Editing a minibinder against mycocerosic acid synthase

The starting design is an 82-residue minibinder with three helices, set against a small, largely helical segment of the multifunctional mycocerosic acid synthase (MAS) of Mycobacterium. All structures and binding effects described here are predicted by computation; none has been measured.

Target: MILRRTIDADRSFIEYGLDSLGMLEMRTHVETETGIRLTPKVIATNNTARALAQYLADTLAEEQAAAPAAS

Starting design: PLESLSRRERIEFRLLRALENLQRRWMERNNFPDPEERRRIFRVRGIEHLRIVLRYLRSGKPINEDIVLIARDAIIYLREAA

The binder's first helix lays Ile11, Leu15, Leu19 and Leu22 along a nonpolar stretch of the target that includes Met26, Ala49, Ala53 and Leu60, while its Arg14 and Arg25 form salt bridges with target Glu33 and Glu25. The second helix meets target Leu21, and the third reaches target Asp19, Ser20, Arg27 and Pro40. Each variant is compared with the parent sequence, meaning the best design so far.

The first variant, A18S with W26Y, is predicted to be neutral, so the parent sequence stays. Binder Ser18 gives up alanine's faint contact with target His29. Binder Trp26 covers the target's Gly17–Asp19 loop and hydrogen-bonds to its backbone, whereas tyrosine touches only Leu18. A smaller aromatic ring appears to be tolerated here.

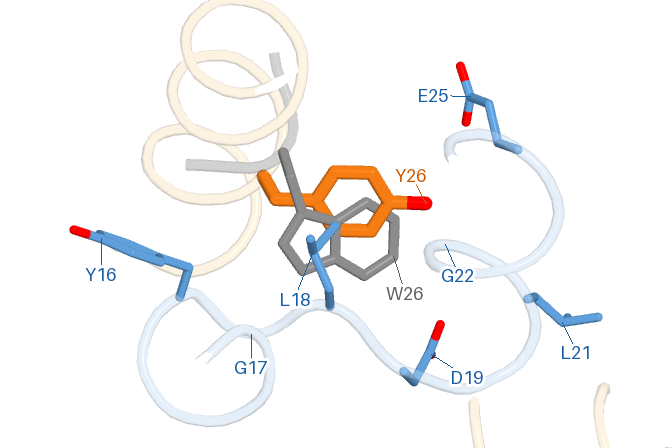
W26Y beside target Tyr16, Gly17, Leu18 and Asp19, with the old side chain gray, the new one orange and the target's residues blue. Each close-up shows one of several predicted models, with close polar atoms joined by dashes; the text goes by what most predictions agree on, which may be fewer bonds.

L69A is predicted to be neutral and is not kept. Binder Leu69 only grazes target Ser20, and alanine hydrogen-bonds to that serine through its backbone, an interaction that needs no large side chain.

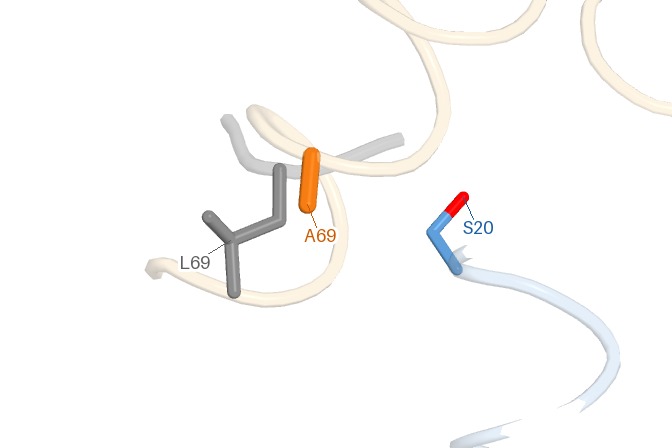
L69A next to target Ser20.

Combining R14H, W26N, D66Y and Y77R is predicted to destabilize the complex. No reliable pose emerges, so the new contacts are unknown. The edits remove the binder's salt-bridge partners for target Glu33 and Arg27 and both its rings at target Asp19, but the blame cannot be divided among them.

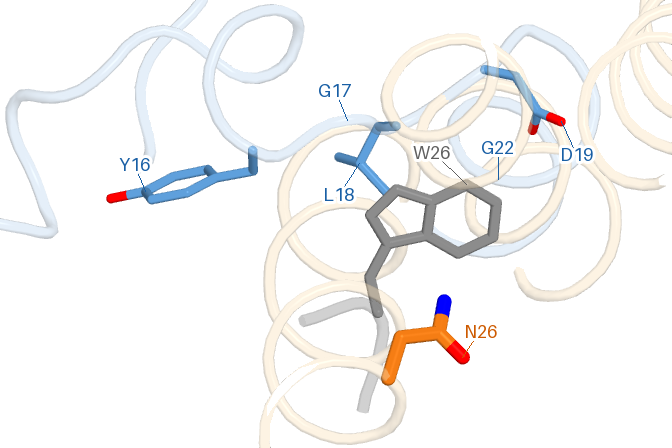
W26N laid onto the parent's pose, near target Tyr16, Gly17, Leu18 and Asp19.

A18L with V44A is predicted to be beneficial, and both edits enter the parent sequence. Where binder Ala18 hardly reaches target His29, leucine rests against both His29 and Met26. Binder position 44 has no lasting target contact either way, so the added nonpolar packing is the likelier cause, though it is not tested alone.

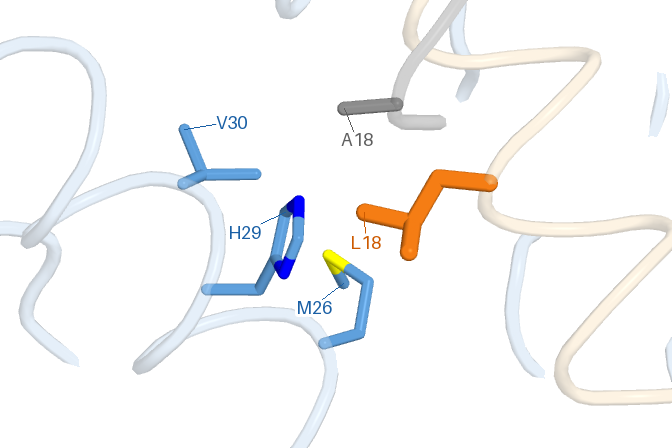
A18L with target Met26, His29 and Val30.

The edit H49A is predicted to be neutral, leaving the parent sequence unchanged. Alanine at binder position 49 still touches target Leu21, as histidine does. Binder Arg45 also gains contact with Leu21 and a salt bridge with target Asp19, which may compensate for the missing ring.

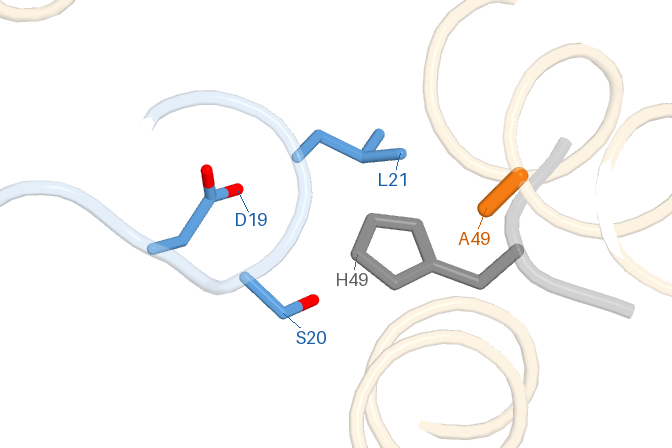
H49A beside target Asp19, Ser20 and Leu21.

Together, L15I, L18E, L19A and Q23F are predicted to be deleterious, and the binder cannot be placed with confidence. In the parent, binder Leu18 meets target Met26, Leu19 meets target Phe13 and Tyr16, and Gln23 hydrogen-bonds to the Tyr16 backbone. Adding charge, removing bulk or losing that polar group could each be costly.

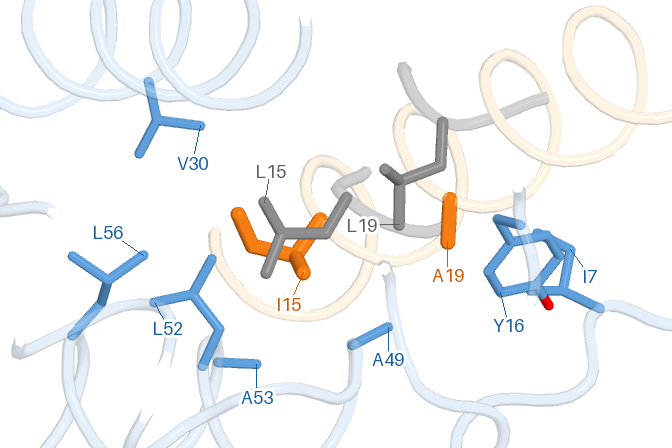
L15I and L19A among target Tyr16, Val30, Ala49, Leu52 and Ala53.

D66T is predicted to be neutral and is set aside. Binder Asp66 pairs with target Arg27 and leans on Pro40, while threonine merely brushes both. This salt bridge seems dispensable, as ion pairs often are when water can solvate the separated charges.

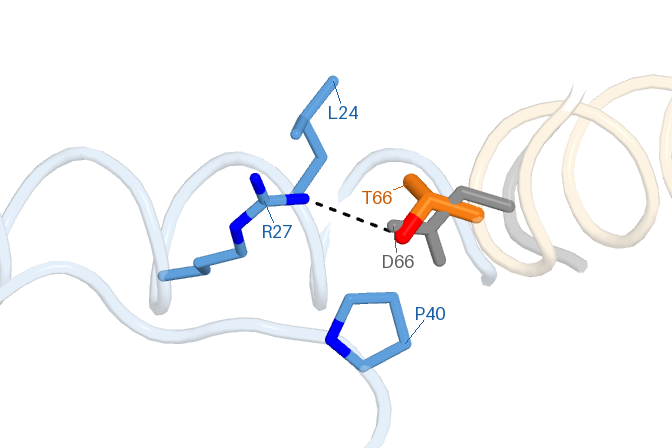
D66T near target Leu24, Arg27 and Pro40.

A variant carrying L18I, L19A, L69F and D73E is predicted to be strongly deleterious. It yields no dependable pose. Binder Leu19 again loses most of the side chain that meets target Phe13 and Tyr16, and lengthening binder Asp73 may upset its hydrogen bonds to target Ser20. Neither effect is isolated.

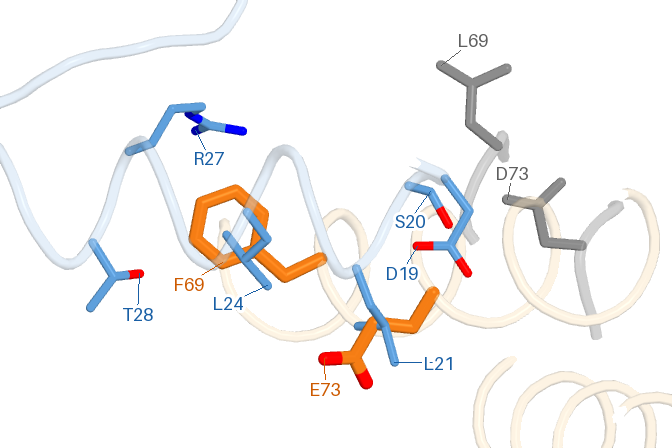
D73E and L69F laid onto the parent's pose, near target Asp19, Ser20, Leu24 and Arg27.

L22Y is predicted to stabilize the complex and is carried forward. Binder Leu22 lies against target Leu18, Glu25 and Met26. Tyrosine keeps Leu18, covers target Gly17 and Gly22, and hydrogen-bonds to Asp19 and the Gly17 backbone. Glycines leave room for a flat ring to approach closely, so the gain may come from shape as well as polar contacts.

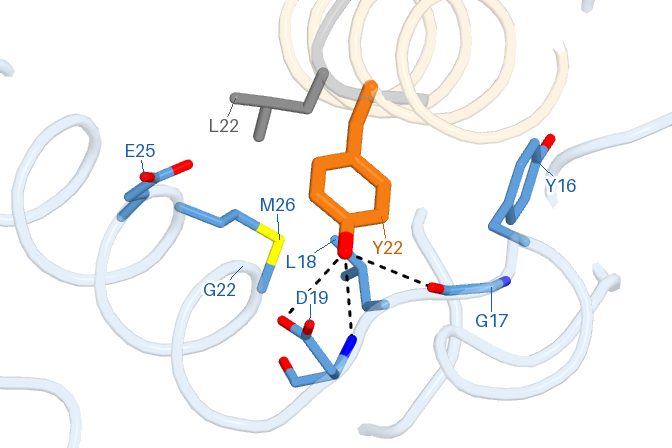
L22Y among target Gly17, Leu18, Asp19, Gly22, Glu25 and Met26.

With L16K, the variant is predicted to be deleterious, and the parent sequence stands. Binder Leu16 contacts target Asp8, Ala9 and Ala49, whereas lysine just skims Ile7. Its long, charged chain apparently fails to settle against the alanines, and binder Tyr22 also loses touch with target Gly22.

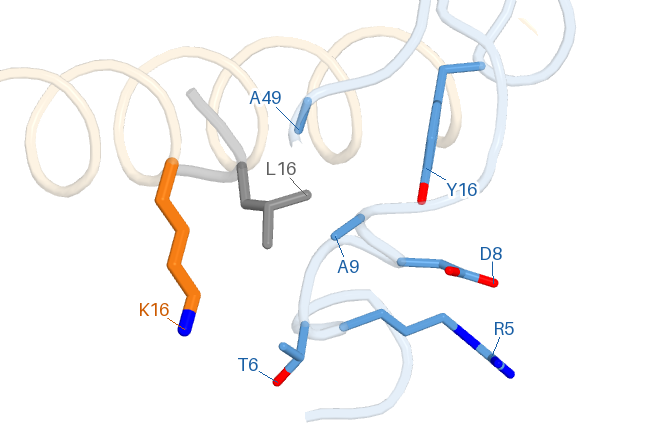
L16K near target Asp8, Ala9 and Ala49.

The combination of I11T, L19I, H49A and D73F is predicted to destabilize the complex greatly, leaving no trustworthy pose. Phenylalanine cannot reproduce binder Asp73's side-chain hydrogen bonding to target Ser20, and threonine offers less nonpolar surface than Ile11 to target Ala53, Leu56 and Ala57. Reshaping binder Leu19 may add to the cost.

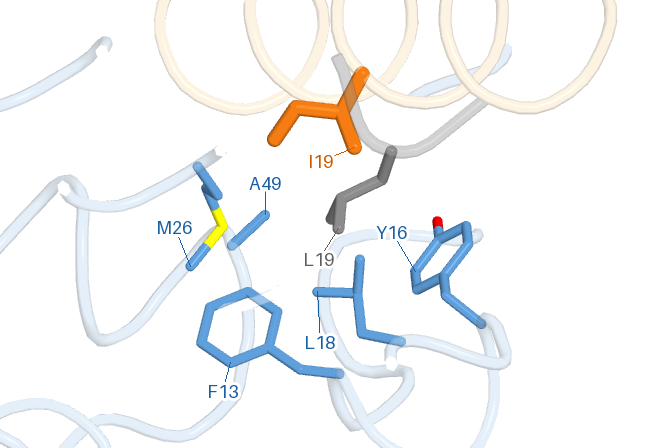
L19I laid onto the parent's pose, with target Phe13, Tyr16, Leu18 and Met26.

H49A alone, now in the parent sequence containing Tyr22, is predicted to be deleterious. This time alanine scarcely reaches target Leu21, no new Arg45 contact appears, and binder Glu12 leaves target Ala53. The same edit was neutral earlier, so the value of the histidine seems to depend on its surroundings.

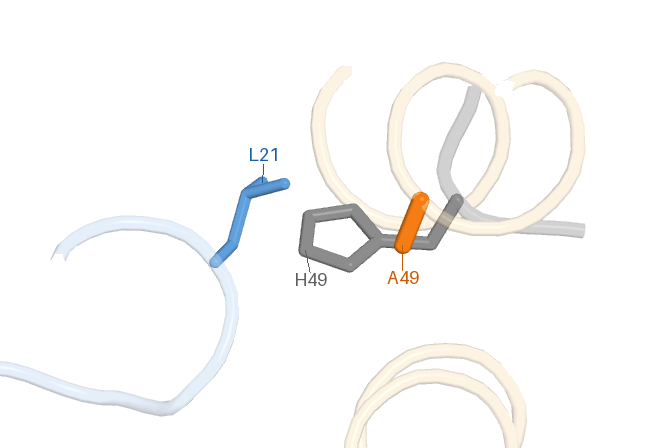
H49A beside target Leu21, with the old binder laid onto the new pose.

I11D, E20K, Y22Q and I70V are jointly predicted to be deleterious. The binder adopts a different pose, in which none of the new residues holds a steady target contact. Plausible causes include placing aspartate where binder Ile11 meets target Ala53, Leu56 and Ala57, and removing the Tyr22 ring from the target's loop.

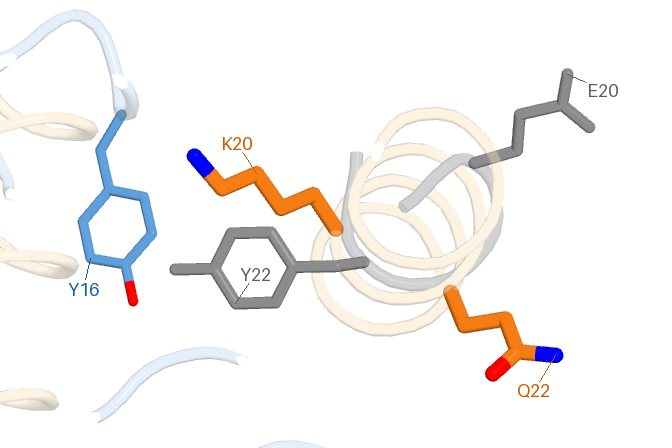
Y22Q and E20K with target Tyr16, the old binder laid onto the new pose.

L15I by itself is predicted to be beneficial and joins the parent sequence. Binder Ile15 touches the same target residues as leucine: Ala49, Leu52 and Ala53. Its branching may fit them more snugly, but the contacts do not explain the gain. This edit also appeared in an earlier deleterious group, which shows how little a group reveals about one member.

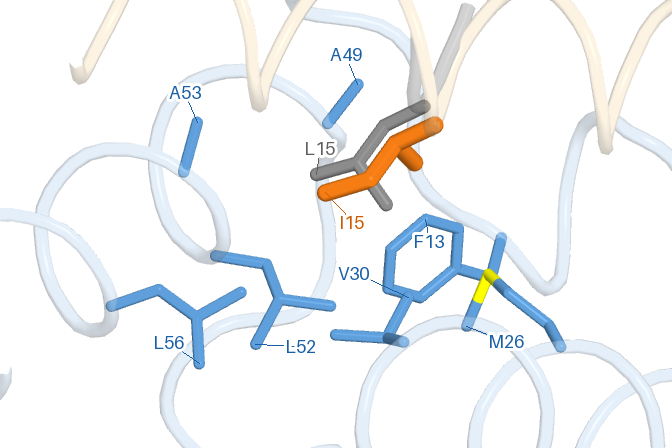
L15I against target Ala49, Leu52, Ala53 and Leu56.

Pairing L16H with L69I is predicted to destabilize the complex. The pose shifts, and binder position 16 trades target Ile7 and Ala9 for Arg50 and Ala53, while keeping Ala49. Binder position 69 loses its backbone hydrogen bond to target Ser20. Either edit could be responsible.

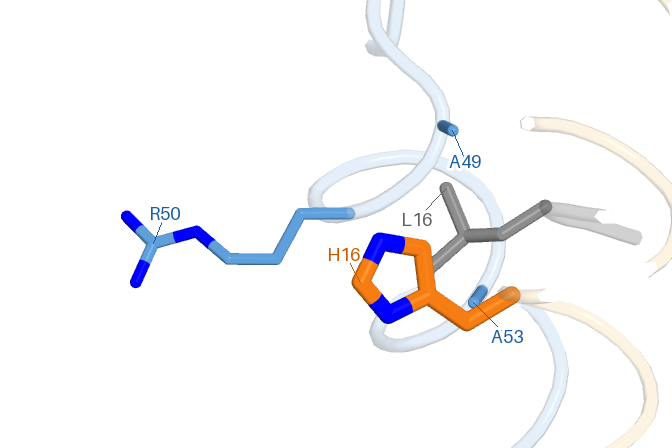
L16H near target Ala49, Arg50 and Ala53, with the old binder laid onto the new pose.

L19V with E20H is predicted to be deleterious. Binder Val19 retains target Phe13, Tyr16 and Leu18 as neighbors, but His20 gives up glutamate's contact with target Ile7. Hydrogen bonds from binder Tyr22, His49 and Ile70 to the target's Asp19–Leu21 segment disappear, suggesting that small changes on one helix can loosen the others.

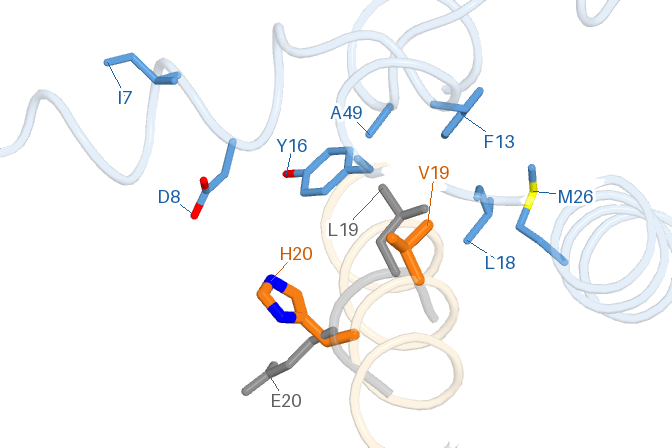
L19V and E20H with target Ile7, Asp8, Phe13, Tyr16 and Leu18.

Y22F with E48T is predicted to be neutral, and neither edit is retained. In a shifted pose, binder Phe22 lacks tyrosine's hydrogen bonds to the target loop and lies against target Glu25, Met26 and His29. Binder position 48 loses most of its contact with target Leu21. The ring may matter more than the hydroxyl, although a new salt bridge from binder Arg8 to target Asp58 could mask a loss.

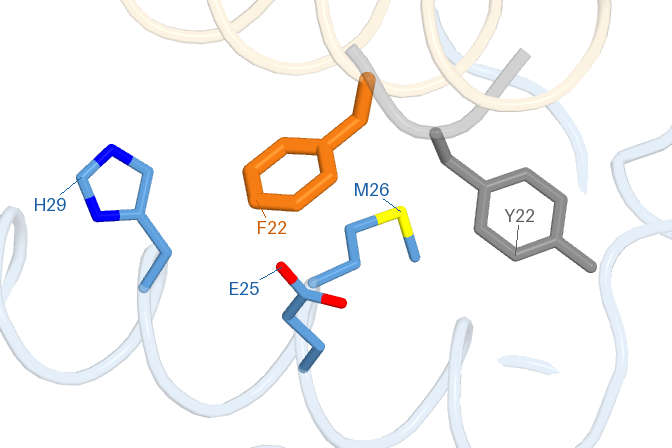
Y22F near target Glu25, Met26 and His29, with the old binder laid onto the new pose.

The set E12Q, R45K, E48S and L69S is predicted to destabilize the complex. As the pose shifts, binder position 12 loses its salt bridge with target Arg50, and position 45 loses its own with target Asp19. The two serines make little or no target contact. These losses may add up, but none is separately tested.

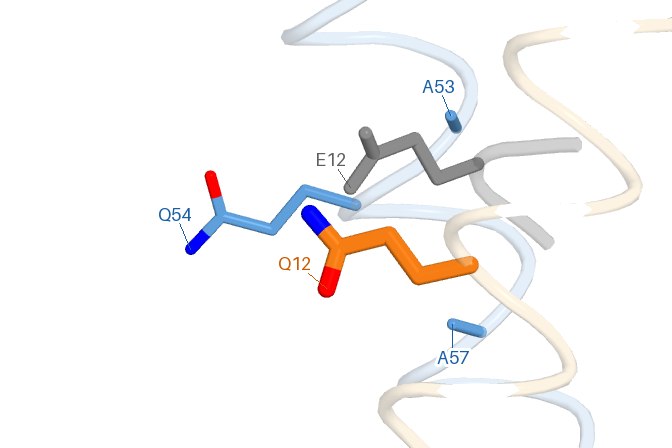
E12Q near target Ala53, Gln54 and Ala57, with the old binder laid onto the new pose.

R8E, L16Q, I47L and I52V together are predicted to be beneficial, and all are kept. The pose shifts, and the edit at binder position 8 removes a positive charge close to target Arg50, plausibly relieving repulsion. Binder Gln16 leaves target Ile7 but lies across Ala9, Ala49, Arg50 and Ala53. Binder Val52 keeps target Leu21, and position 47 remains out of steady contact. The credit belongs to the group.

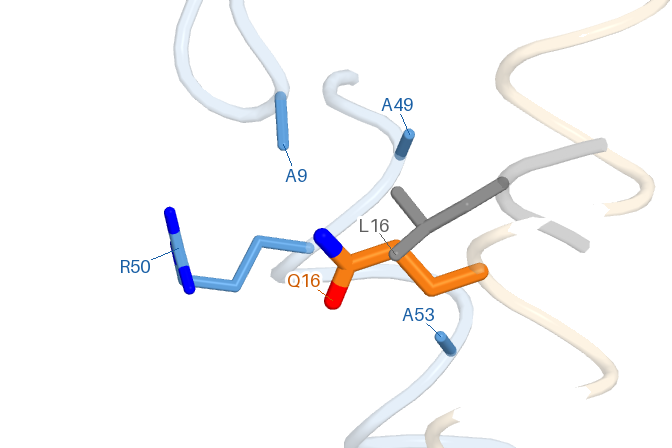
L16Q with target Ala9, Ala49, Arg50 and Ala53, the old binder laid onto the new pose.

This last variant is the best overall, carrying R8E, L15I, L16Q, A18L, L22Y, V44A, I47L and I52V. Its modelled interface is confident, and it is predicted to be far more stable in complex than the starting design.

Final design: PLESLSREERIEFRIQRLLENYQRRWMERNNFPDPEERRRIFRARGLEHLRVVLRYLRSGKPINEDIVLIARDAIIYLREAA

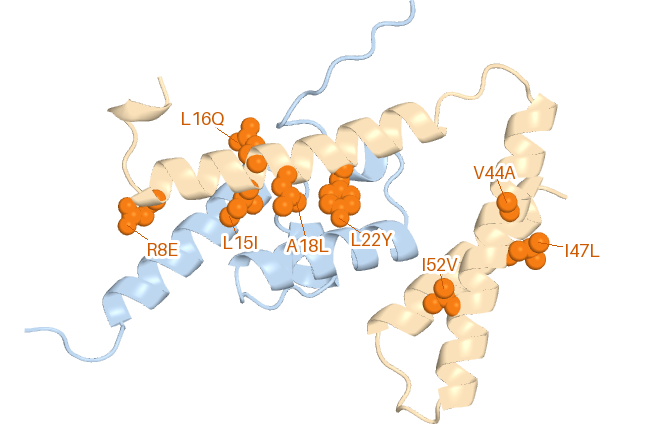
The final complex, with the target pale blue, the binder pale orange and the side chains that differ from the start as orange spheres.

For this target, the predictions favor a well-filled nonpolar face on the binder's first helix: isoleucine at 15 against target Ala53 and Leu56, leucine at 18 beside His29, and leucine at 19 against Phe13, Met26 and Leu52. Binder position 22 suits an aromatic ring, which finally rests on target Glu25, Met26 and His29, while Trp26 covers the neighboring target loop. Uncharged leucine or glutamine serves at binder position 16.

Around this core, the models retain binder Asp73 and Tyr77 as hydrogen-bond partners for target Ser20 and Asp19, His49 against target Leu21, and Arg14 and Arg25 opposite target Glu33 and Glu25. The binder's Asp66 salt bridge appears optional.

The predictions argue against lysine at binder position 16 and, once Tyr22 is present, alanine at 49. More tentatively, because the evidence comes from combined edits, they disfavor replacing binder Leu19 or Asp73, putting acidic residues at 11 or 18, and leaving a positive charge near target Arg50.